# Reading the interface between a minibinder and 5-formyltetrahydrofolate cyclo-ligase

The starting design was a 67-residue minibinder modelled against 5-formyltetrahydrofolate cyclo-ligase from Eubacteriales.

Target sequence: MDKNIIRKKMKEERNKLSNLQKGKLDNSVLQKVIKSEEYNKANSIFIFVSYGSEVDTHRIIKKALEQGKNICVPKVISKEDGMIAVRIHDFSELKSGAYGILEPEDTKFKVKESSIDLCYIPGVAFDKRGGRVGYGGGYYDRFFKKLREDSKKIALAYRFQVLDEVPMEEHDMFIDGIISD

Starting binder: MSVSDAFRRPKTPEELRERLLELRRRHPEIFAEFAPDVTDENADDYEERQLALLLAEADRRIRRAAQ

Here is the predicted structure of the unmutated complex.
């Protein structure tokens, strides 16, 4: 199936969720994350800051900070460096501009990617072999190359985003698992 | 949510994409530095999250260059 057809279909499915339905699914994901073995073993966690109709990570971030985890989040800076990890100590450090996406204001607390134990990964669609349809530009694929080999890459997704198979190109990086509602 | 709040922000990938390409056209030197891979031909491959990230960084760089 073509990536653009998948992107359109997944957008339509996410847009069908009422606020109540989304809240229940997001709470299910939150509970599974905090009870998971990889979360409990991890000291340094990279996690996307959810945008729009994505699985809610704001509560996950707040909970992880409360539990003393080292939390870093993505920031785009250049084509050459792509996406970097920036440490935050409180959710309020994330600011939004005109486009509504929350980011740290600067790169003062850049994290060495090899220090990250666990990554929570966004995407449009996933499959159980570890395939992922991303957001374009290859930013996560390039970021994954900087991680330790034993770092875990776990997708956070709604169940409808998990397909039998997604298209993968030769240089696309696989992830290690999926947590869904 | 009020109707006025709904109109203040780009809502669709199409709106975000159009804004990104407009900023690229007006500021080609800035985009050559941070996002040279963005083109008219591949902008359709970008989803909302990535478009929003690129737009936020573009706005920041444009404001910095204007000072």
């Amino acid at each position: 199936m073509d990536k653009n057809i998948i992107r359109k279909k997944m957008k339509e499915e996410r847009n069908k969720l009422s606020n109540l339905q989304k809240g229940k699914l997001d709470n299910s994901v939150l509970q599974k994350v905090i009870k998971s073995e990889e979360y409990n073993k991890a000291n340094s966690i990279f996690i996307f800051v959810s945008y729009g109709s994505e699985v809610d990570t704001h509560r996950i971030i707040k909970k992880a900070l409360e539990q003393g985890k080292n939390i870093c989040v993505p920031k785009v800076i250049s084509k050459e460096d792509g996406m970097i990890a920036v440490r935050i100590h409180d959710f309020s450090e994330l600011k939004s501009g005109a486009y509504g996406i929350l980011e740290p204001e600067d790169t003062k607390f850049k994290v060495k990617e090899s220090s990250i134990d666990l990554c929570y990964i966004p995407g449009v669609a996933f499959d159980k072999r570890g395939g992922r349809v991303g957001y374009g530009g290859g930013y996560y694929d390039r970021f994954f190359k900087k991680l330790r080999e034993d770092s875990k890459k776990i997708a956070l997704a709604y169940r409808f985003q998990v397909l039998d198979e997604v298209p993968m190109e030769e240089h696309d990086m696989f992830i290690d698992g999926i947590i869904s509602d | 949510m009020s109707v006025s709040d709904a109109f203040r922000r780009p809502k669709t990938p199409e709106e975000l994409r159009e804004r990104l390409l407009e900023l690229r056209r007006r500021h080609p030197e800035i985009f050559a530095e941070f996002a040279p891979d963005v083109t008219d031909e591949n902008a359709d491959d970008y989803e909302e999250r990535q478009l929003a990230l690129l737009l936020a960084e573009a706005d920041r760089r444009i404001r910095r260059a204007a000072q």

The binder's fifth helix and the loop before it supplied most of the interface. Binder Glu47 and Glu48 formed salt bridges with target Arg7 and Lys11, while binder Arg49 paired with target Glu54. Farther along, binder Ala52 and Leu53 rested against target Ile101. Several binder side chains surrounded target Tyr99, and binder Phe34 shared a main-chain hydrogen bond with target Lys79.

All structures and outcomes here were computed predictions, not laboratory measurements. Each variant carried one swap in the binder and was compared with its parent, the best design up to that point.

## The fifth helix and the loop before it

Gln50→Glu, early in the fifth helix, ranked far higher than the starting design. Glutamine had lain against target Tyr135 and Tyr139. Glutamate kept the first of these contacts and formed a salt bridge with target Arg7. The two side chains are similar in size, so placing a negative charge beside a basic target helix probably helped. The binder also repositioned, gaining among other contacts a salt bridge from its Glu47 to target Arg14 and losing the hydrogen bond from its Arg19 to target Tyr99. This variant became the parent.

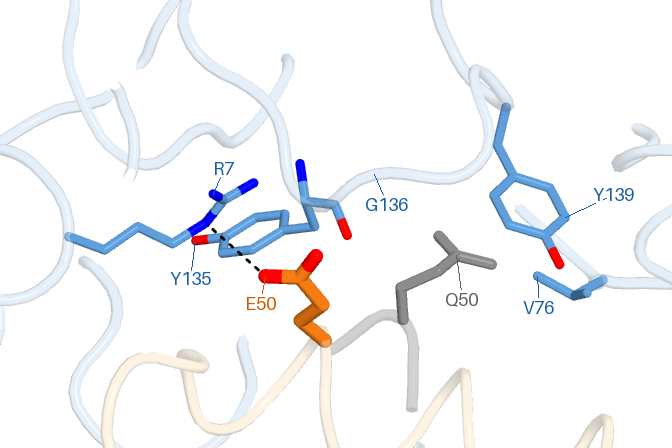
Gln50→Glu, with the old side chain in gray, the new one in orange, and target residues including Arg7, Tyr135 and Tyr139 in blue. Only one of the repeated predictions is pictured each time, with dashes for its possible hydrogen bonds; the text counts only contacts that most of the models share.

Leu55→Tyr, midway along the helix, was disfavored by the calculation. Leucine had contacted target Tyr99, and the larger tyrosine reached target Ala98 as well. However, binder Asp59 lost its hydrogen bond to Tyr99, and binder Leu16 lost contact with the same residue. The added bulk may have disturbed its neighbours, and leucine stayed.

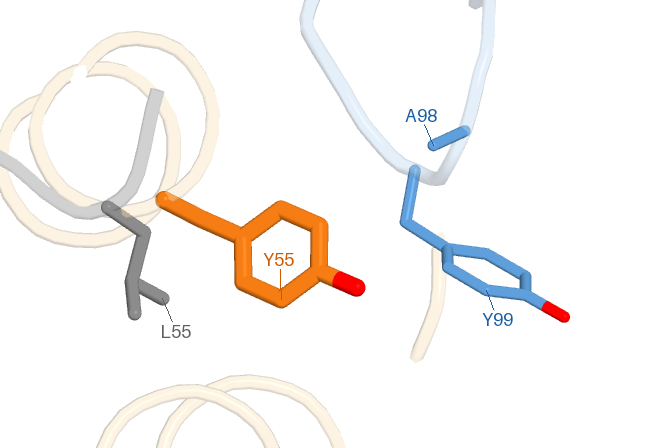
Leu55→Tyr beside target Ala98 and Tyr99.

Arg49→Phe, near the start of the helix, was predicted to be severely damaging. Arginine had combined a salt bridge to target Glu54 with a hydrogen bond to the backbone of target Val49. Phenylalanine settled among target residues including Phe48, Pro122, Tyr135 and Tyr140, and the binder moved. Its ring could make neither polar interaction, and the new packing apparently did not compensate.

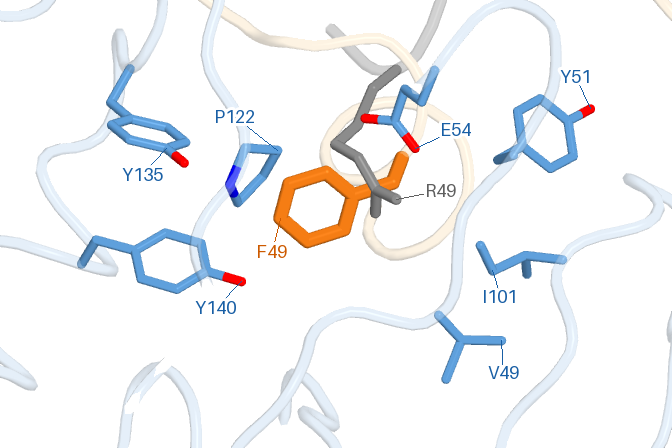
Arg49→Phe with target Val49, Glu54, Tyr135 and their neighbours.

Glu47→His, in the preceding loop, gave higher predicted affinity. In the parent, glutamate had paired with target Arg14 and touched target Val124 and Tyr135. Histidine gave up the salt bridge, but lay against target Arg14, Glu54 and Tyr135 and hydrogen-bonded to target Ser53. Nearby, binder Asp45 gained a salt bridge with target Lys11. A polar, largely neutral ring may suit a site bordered by both charges better than an acid does. The design carrying His47 and Glu50 became the parent.

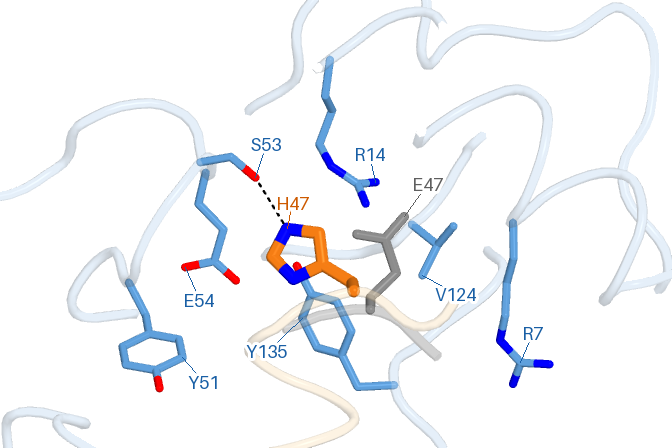
Glu47→His among target residues including Arg14, Ser53, Glu54 and Tyr135.

## Around target Lys79 and the basic helix

Glu57→Gln, later in the fifth helix, ranked far lower. Glutamate had accepted a hydrogen bond from the backbone of target Lys79. Glutamine remained beside that lysine but bonded to target Tyr139 instead. Because the shape hardly changed, the loss of the charge or of the backbone bond was the likely cause.

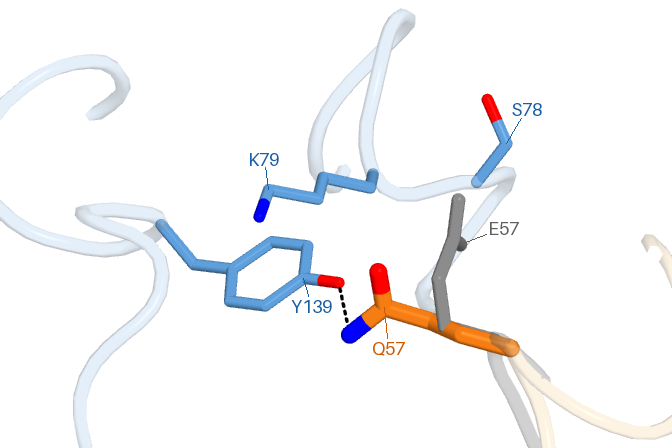
Glu57→Gln with target Ser78, Lys79 and Tyr139.

Asp45→Leu, in the fourth helix, was predicted to be tolerated, without gain. Aspartate had touched target Arg7 and Lys8 and formed a salt bridge with target Lys11. Leucine lost the bridge, kept the other contacts and reached target Asn4. That charge pair thus seemed replaceable, although the parent retained aspartate.

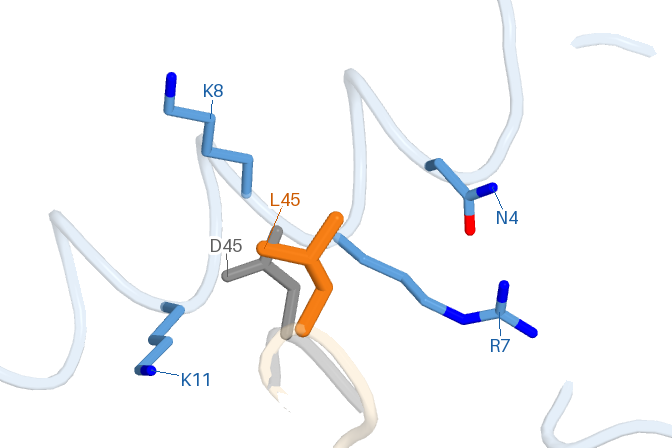
Asp45→Leu facing target Asn4, Arg7, Lys8 and Lys11.

Phe34→Glu, in the third helix, was strongly disfavored. The main chain of phenylalanine had hydrogen-bonded to target Lys79, whereas glutamate made no persistent contact with the target. A side chain can matter even when the backbone makes the bond, and here the ring may have held its part of the binder in position.

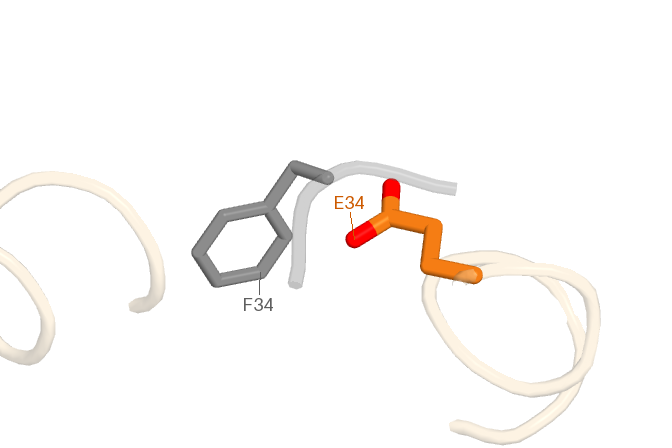
Phe34→Glu, with the old binder superimposed on the new pose and no target residue near enough to draw.

With Glu50→Ile, back in the fifth helix, predicted affinity was much lower. Isoleucine contacted target Tyr135 and Tyr139, as the original glutamine had, but could not pair with target Arg7. The binder changed position, and its Phe34 and Asp44 lost their main-chain hydrogen bonds to the target. Hydrophobic contact appeared to be a poor substitute for charge here.

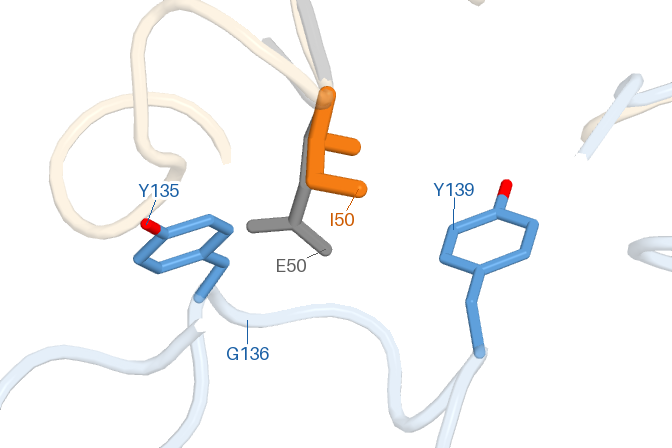
Glu50→Ile near target Tyr135, Gly136 and Tyr139, with the old binder overlaid on the new pose.

## The target loop carrying Tyr99

Arg19→Tyr, in the second helix, left the ranking essentially unchanged. Arginine had only grazed target Tyr99 in the parent. Tyrosine made fuller contact, while binder Arg9 lost its hydrogen bond to the backbone of target Gly97. With no net benefit, the swap was not kept.

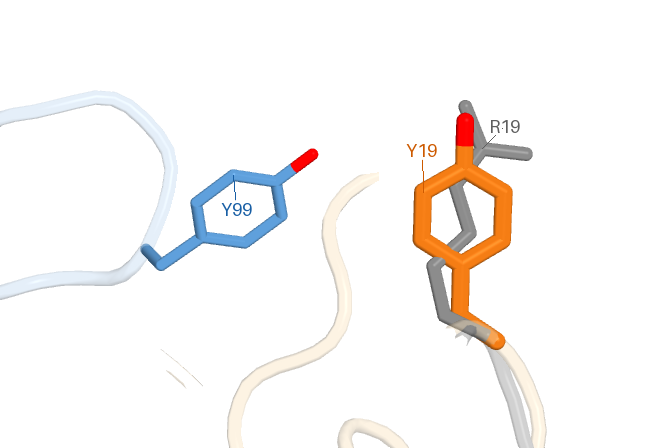
Arg19→Tyr next to target Tyr99.

Pro10→Asp, in an early binder loop, was neutral in the calculation. Proline had leaned on target Tyr99, but aspartate found no lasting partner, and binder Arg9 also lost its contacts with target Gly97 and Ala98. This suggested that the binder loop contributed little.

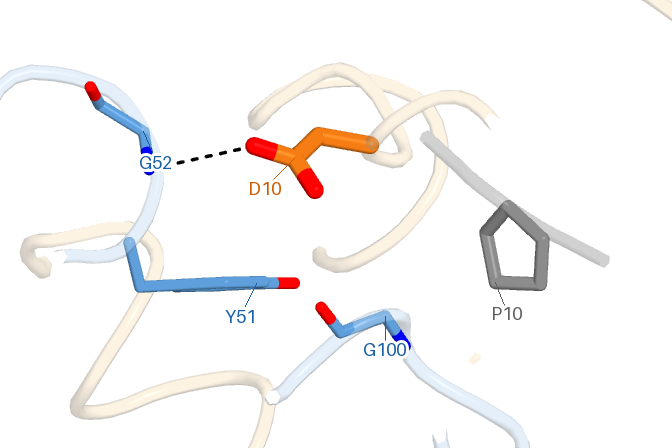
Pro10→Asp with target Tyr51, Gly52 and Gly100, the old binder being superimposed on the new pose.

Arg9→Tyr, one position earlier, ranked about level with the parent. Arginine had bonded to the backbone of target Gly97 and touched target Ala98. Tyrosine maintained neither interaction, so both looked dispensable. Neither loop swap was carried forward.

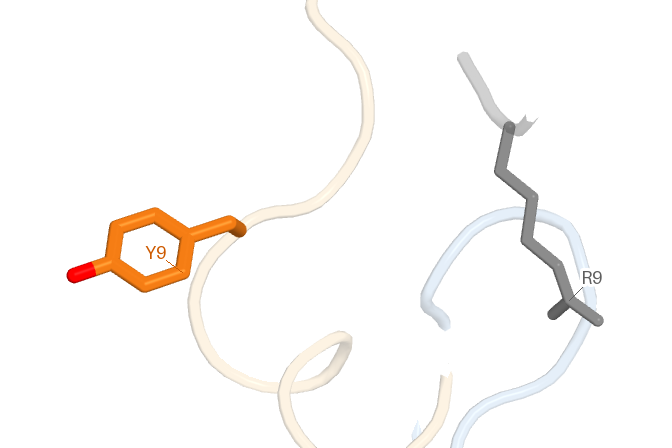
Arg9→Tyr, with the old binder overlaid on the new pose and no target residue within drawing range.

## Along the face of the fifth helix

Glu57→Met was predicted to be highly damaging. Methionine lay against target Ser78 and Lys79 but lacked glutamate's hydrogen bond to the Lys79 backbone. Other contacts rearranged too, including loss of the salt bridge between binder Asp45 and target Lys11. Together with the glutamine variant, this pointed to a need for the carboxylate, since similar length was not enough.

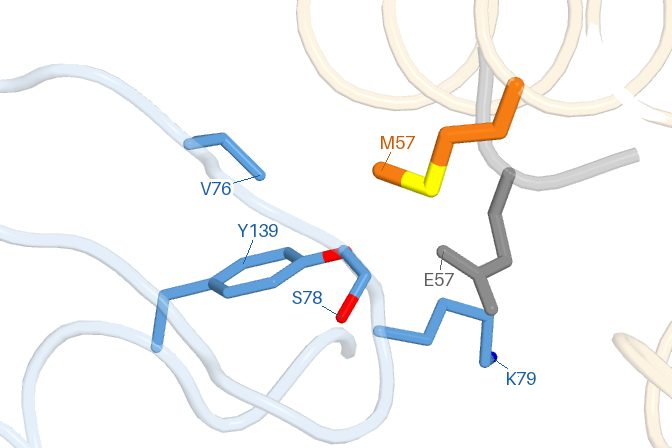
Glu57→Met with target Val76, Ser78, Lys79 and Tyr139.

Ala56→Ser made no appreciable difference to predicted affinity. Both small side chains merely brushed target Tyr99, and the added hydroxyl found no hydrogen-bond partner on the target. Alanine remained.

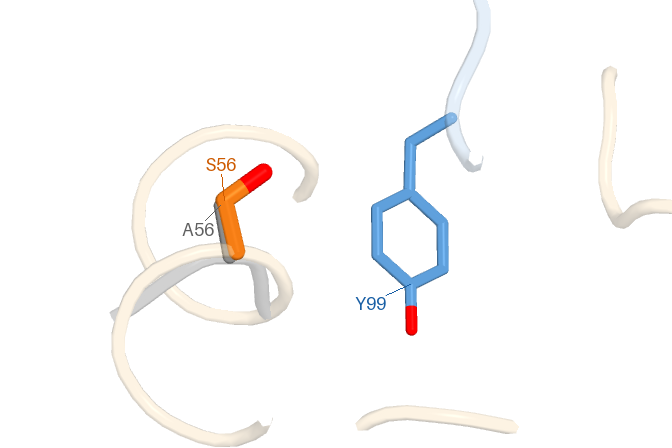
Ala56→Ser near target Tyr99.

Glu50→Asp ranked lower than the parent. Aspartate stayed against target Tyr135 and bonded to the backbone of target Gly136, but the salt bridge to target Arg7 disappeared. Aspartate has the same charge as glutamate and is one methylene shorter, so this position seemed to require reach as well as charge.

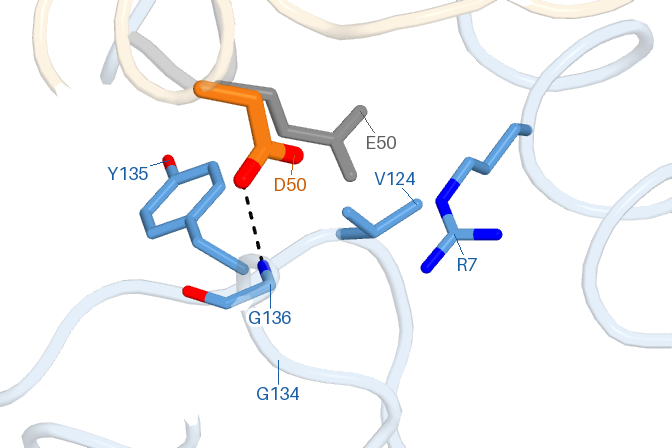
Glu50→Asp with target residues including Arg7, Tyr135 and Gly136.

## Contacts outside the fifth helix

Arg9→His, in the early loop, was tolerated by the calculation but offered no advantage. Histidine lost arginine's bond to target Gly97 and only skimmed target Ala98. As with tyrosine, this position appeared permissive.

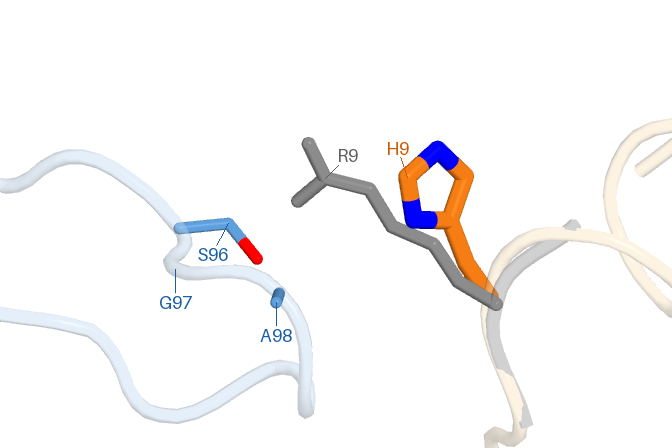
Arg9→His beside target Ser96, Gly97 and Ala98.

Asp45→Val, in the fourth helix, ranked alongside the parent. Like leucine, valine touched target Asn4, Arg7 and Lys8 without the salt bridge to target Lys11. Binder Asn42 gained a hydrogen bond to target Asn4. Either the new contacts offset the bridge, or it had been worth little.

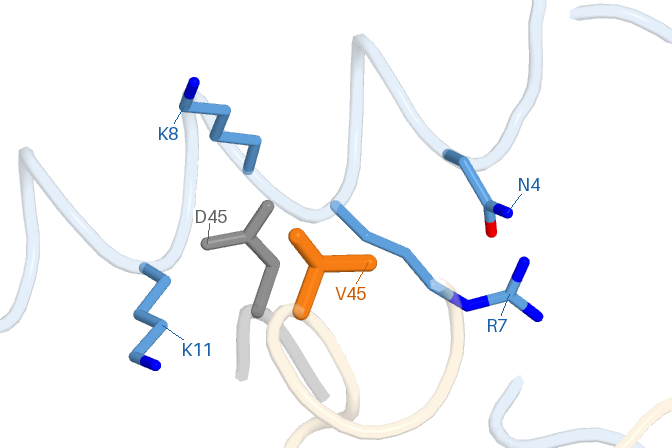
Asp45→Val facing target Asn4, Arg7, Lys8 and Lys11.

Phe34→Tyr, in the third helix, left predicted affinity about where it was. Tyrosine preserved the main-chain hydrogen bond to target Lys79. Set beside the glutamate result, this supported the idea that an aromatic ring kept the backbone in place.

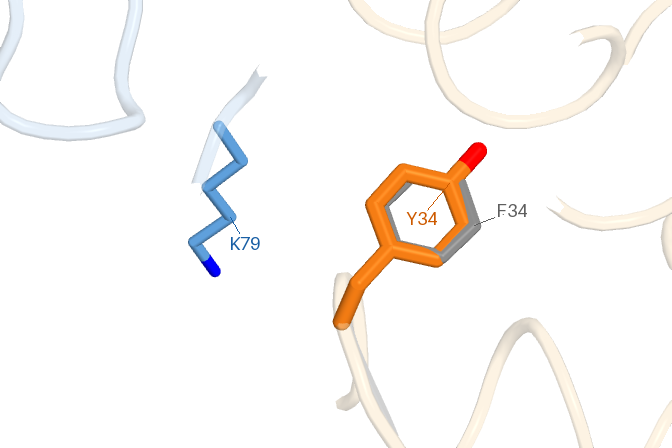
Phe34→Tyr with target Lys79.

## The interface as a whole

The best design carried Gln50→Glu and Glu47→His. It ranked far higher than the starting design, and its interface was predicted with confidence.

Final binder: MSVSDAFRRPKTPEELRERLLELRRRHPEIFAEFAPDVTDENADDYHERELALLLAEADRRIRRAAQ

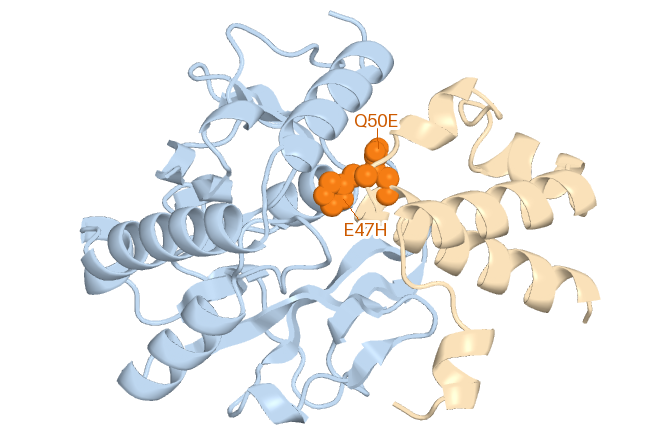
The final complex, with the target in pale blue, the binder in pale orange, and the changed side chains His47 and Glu50 as orange spheres.

The predictions favored a binder with precisely placed polar groups in and just before the fifth helix. Position 50 did best with an acid long enough to reach target Arg7, and position 47 with histidine beside target Ser53. Arginine was preferred at 49, where it engaged target Glu54 and the Val49 backbone, and glutamate at 57, where it bonded to the backbone of target Lys79. Position 34 accepted either aromatic side chain tested. Binder positions 9, 10, 19, 45 and 56 tolerated the swaps tried but gained nothing from them.

The calculations argued against trading the charged side chains at 49, 50 or 57 for hydrophobic packing, neutralizing either glutamate, or shortening the one at 50. They also disfavored an acid in place of the ring at 34, and a bulky ring in place of leucine at 55, beside target Tyr99.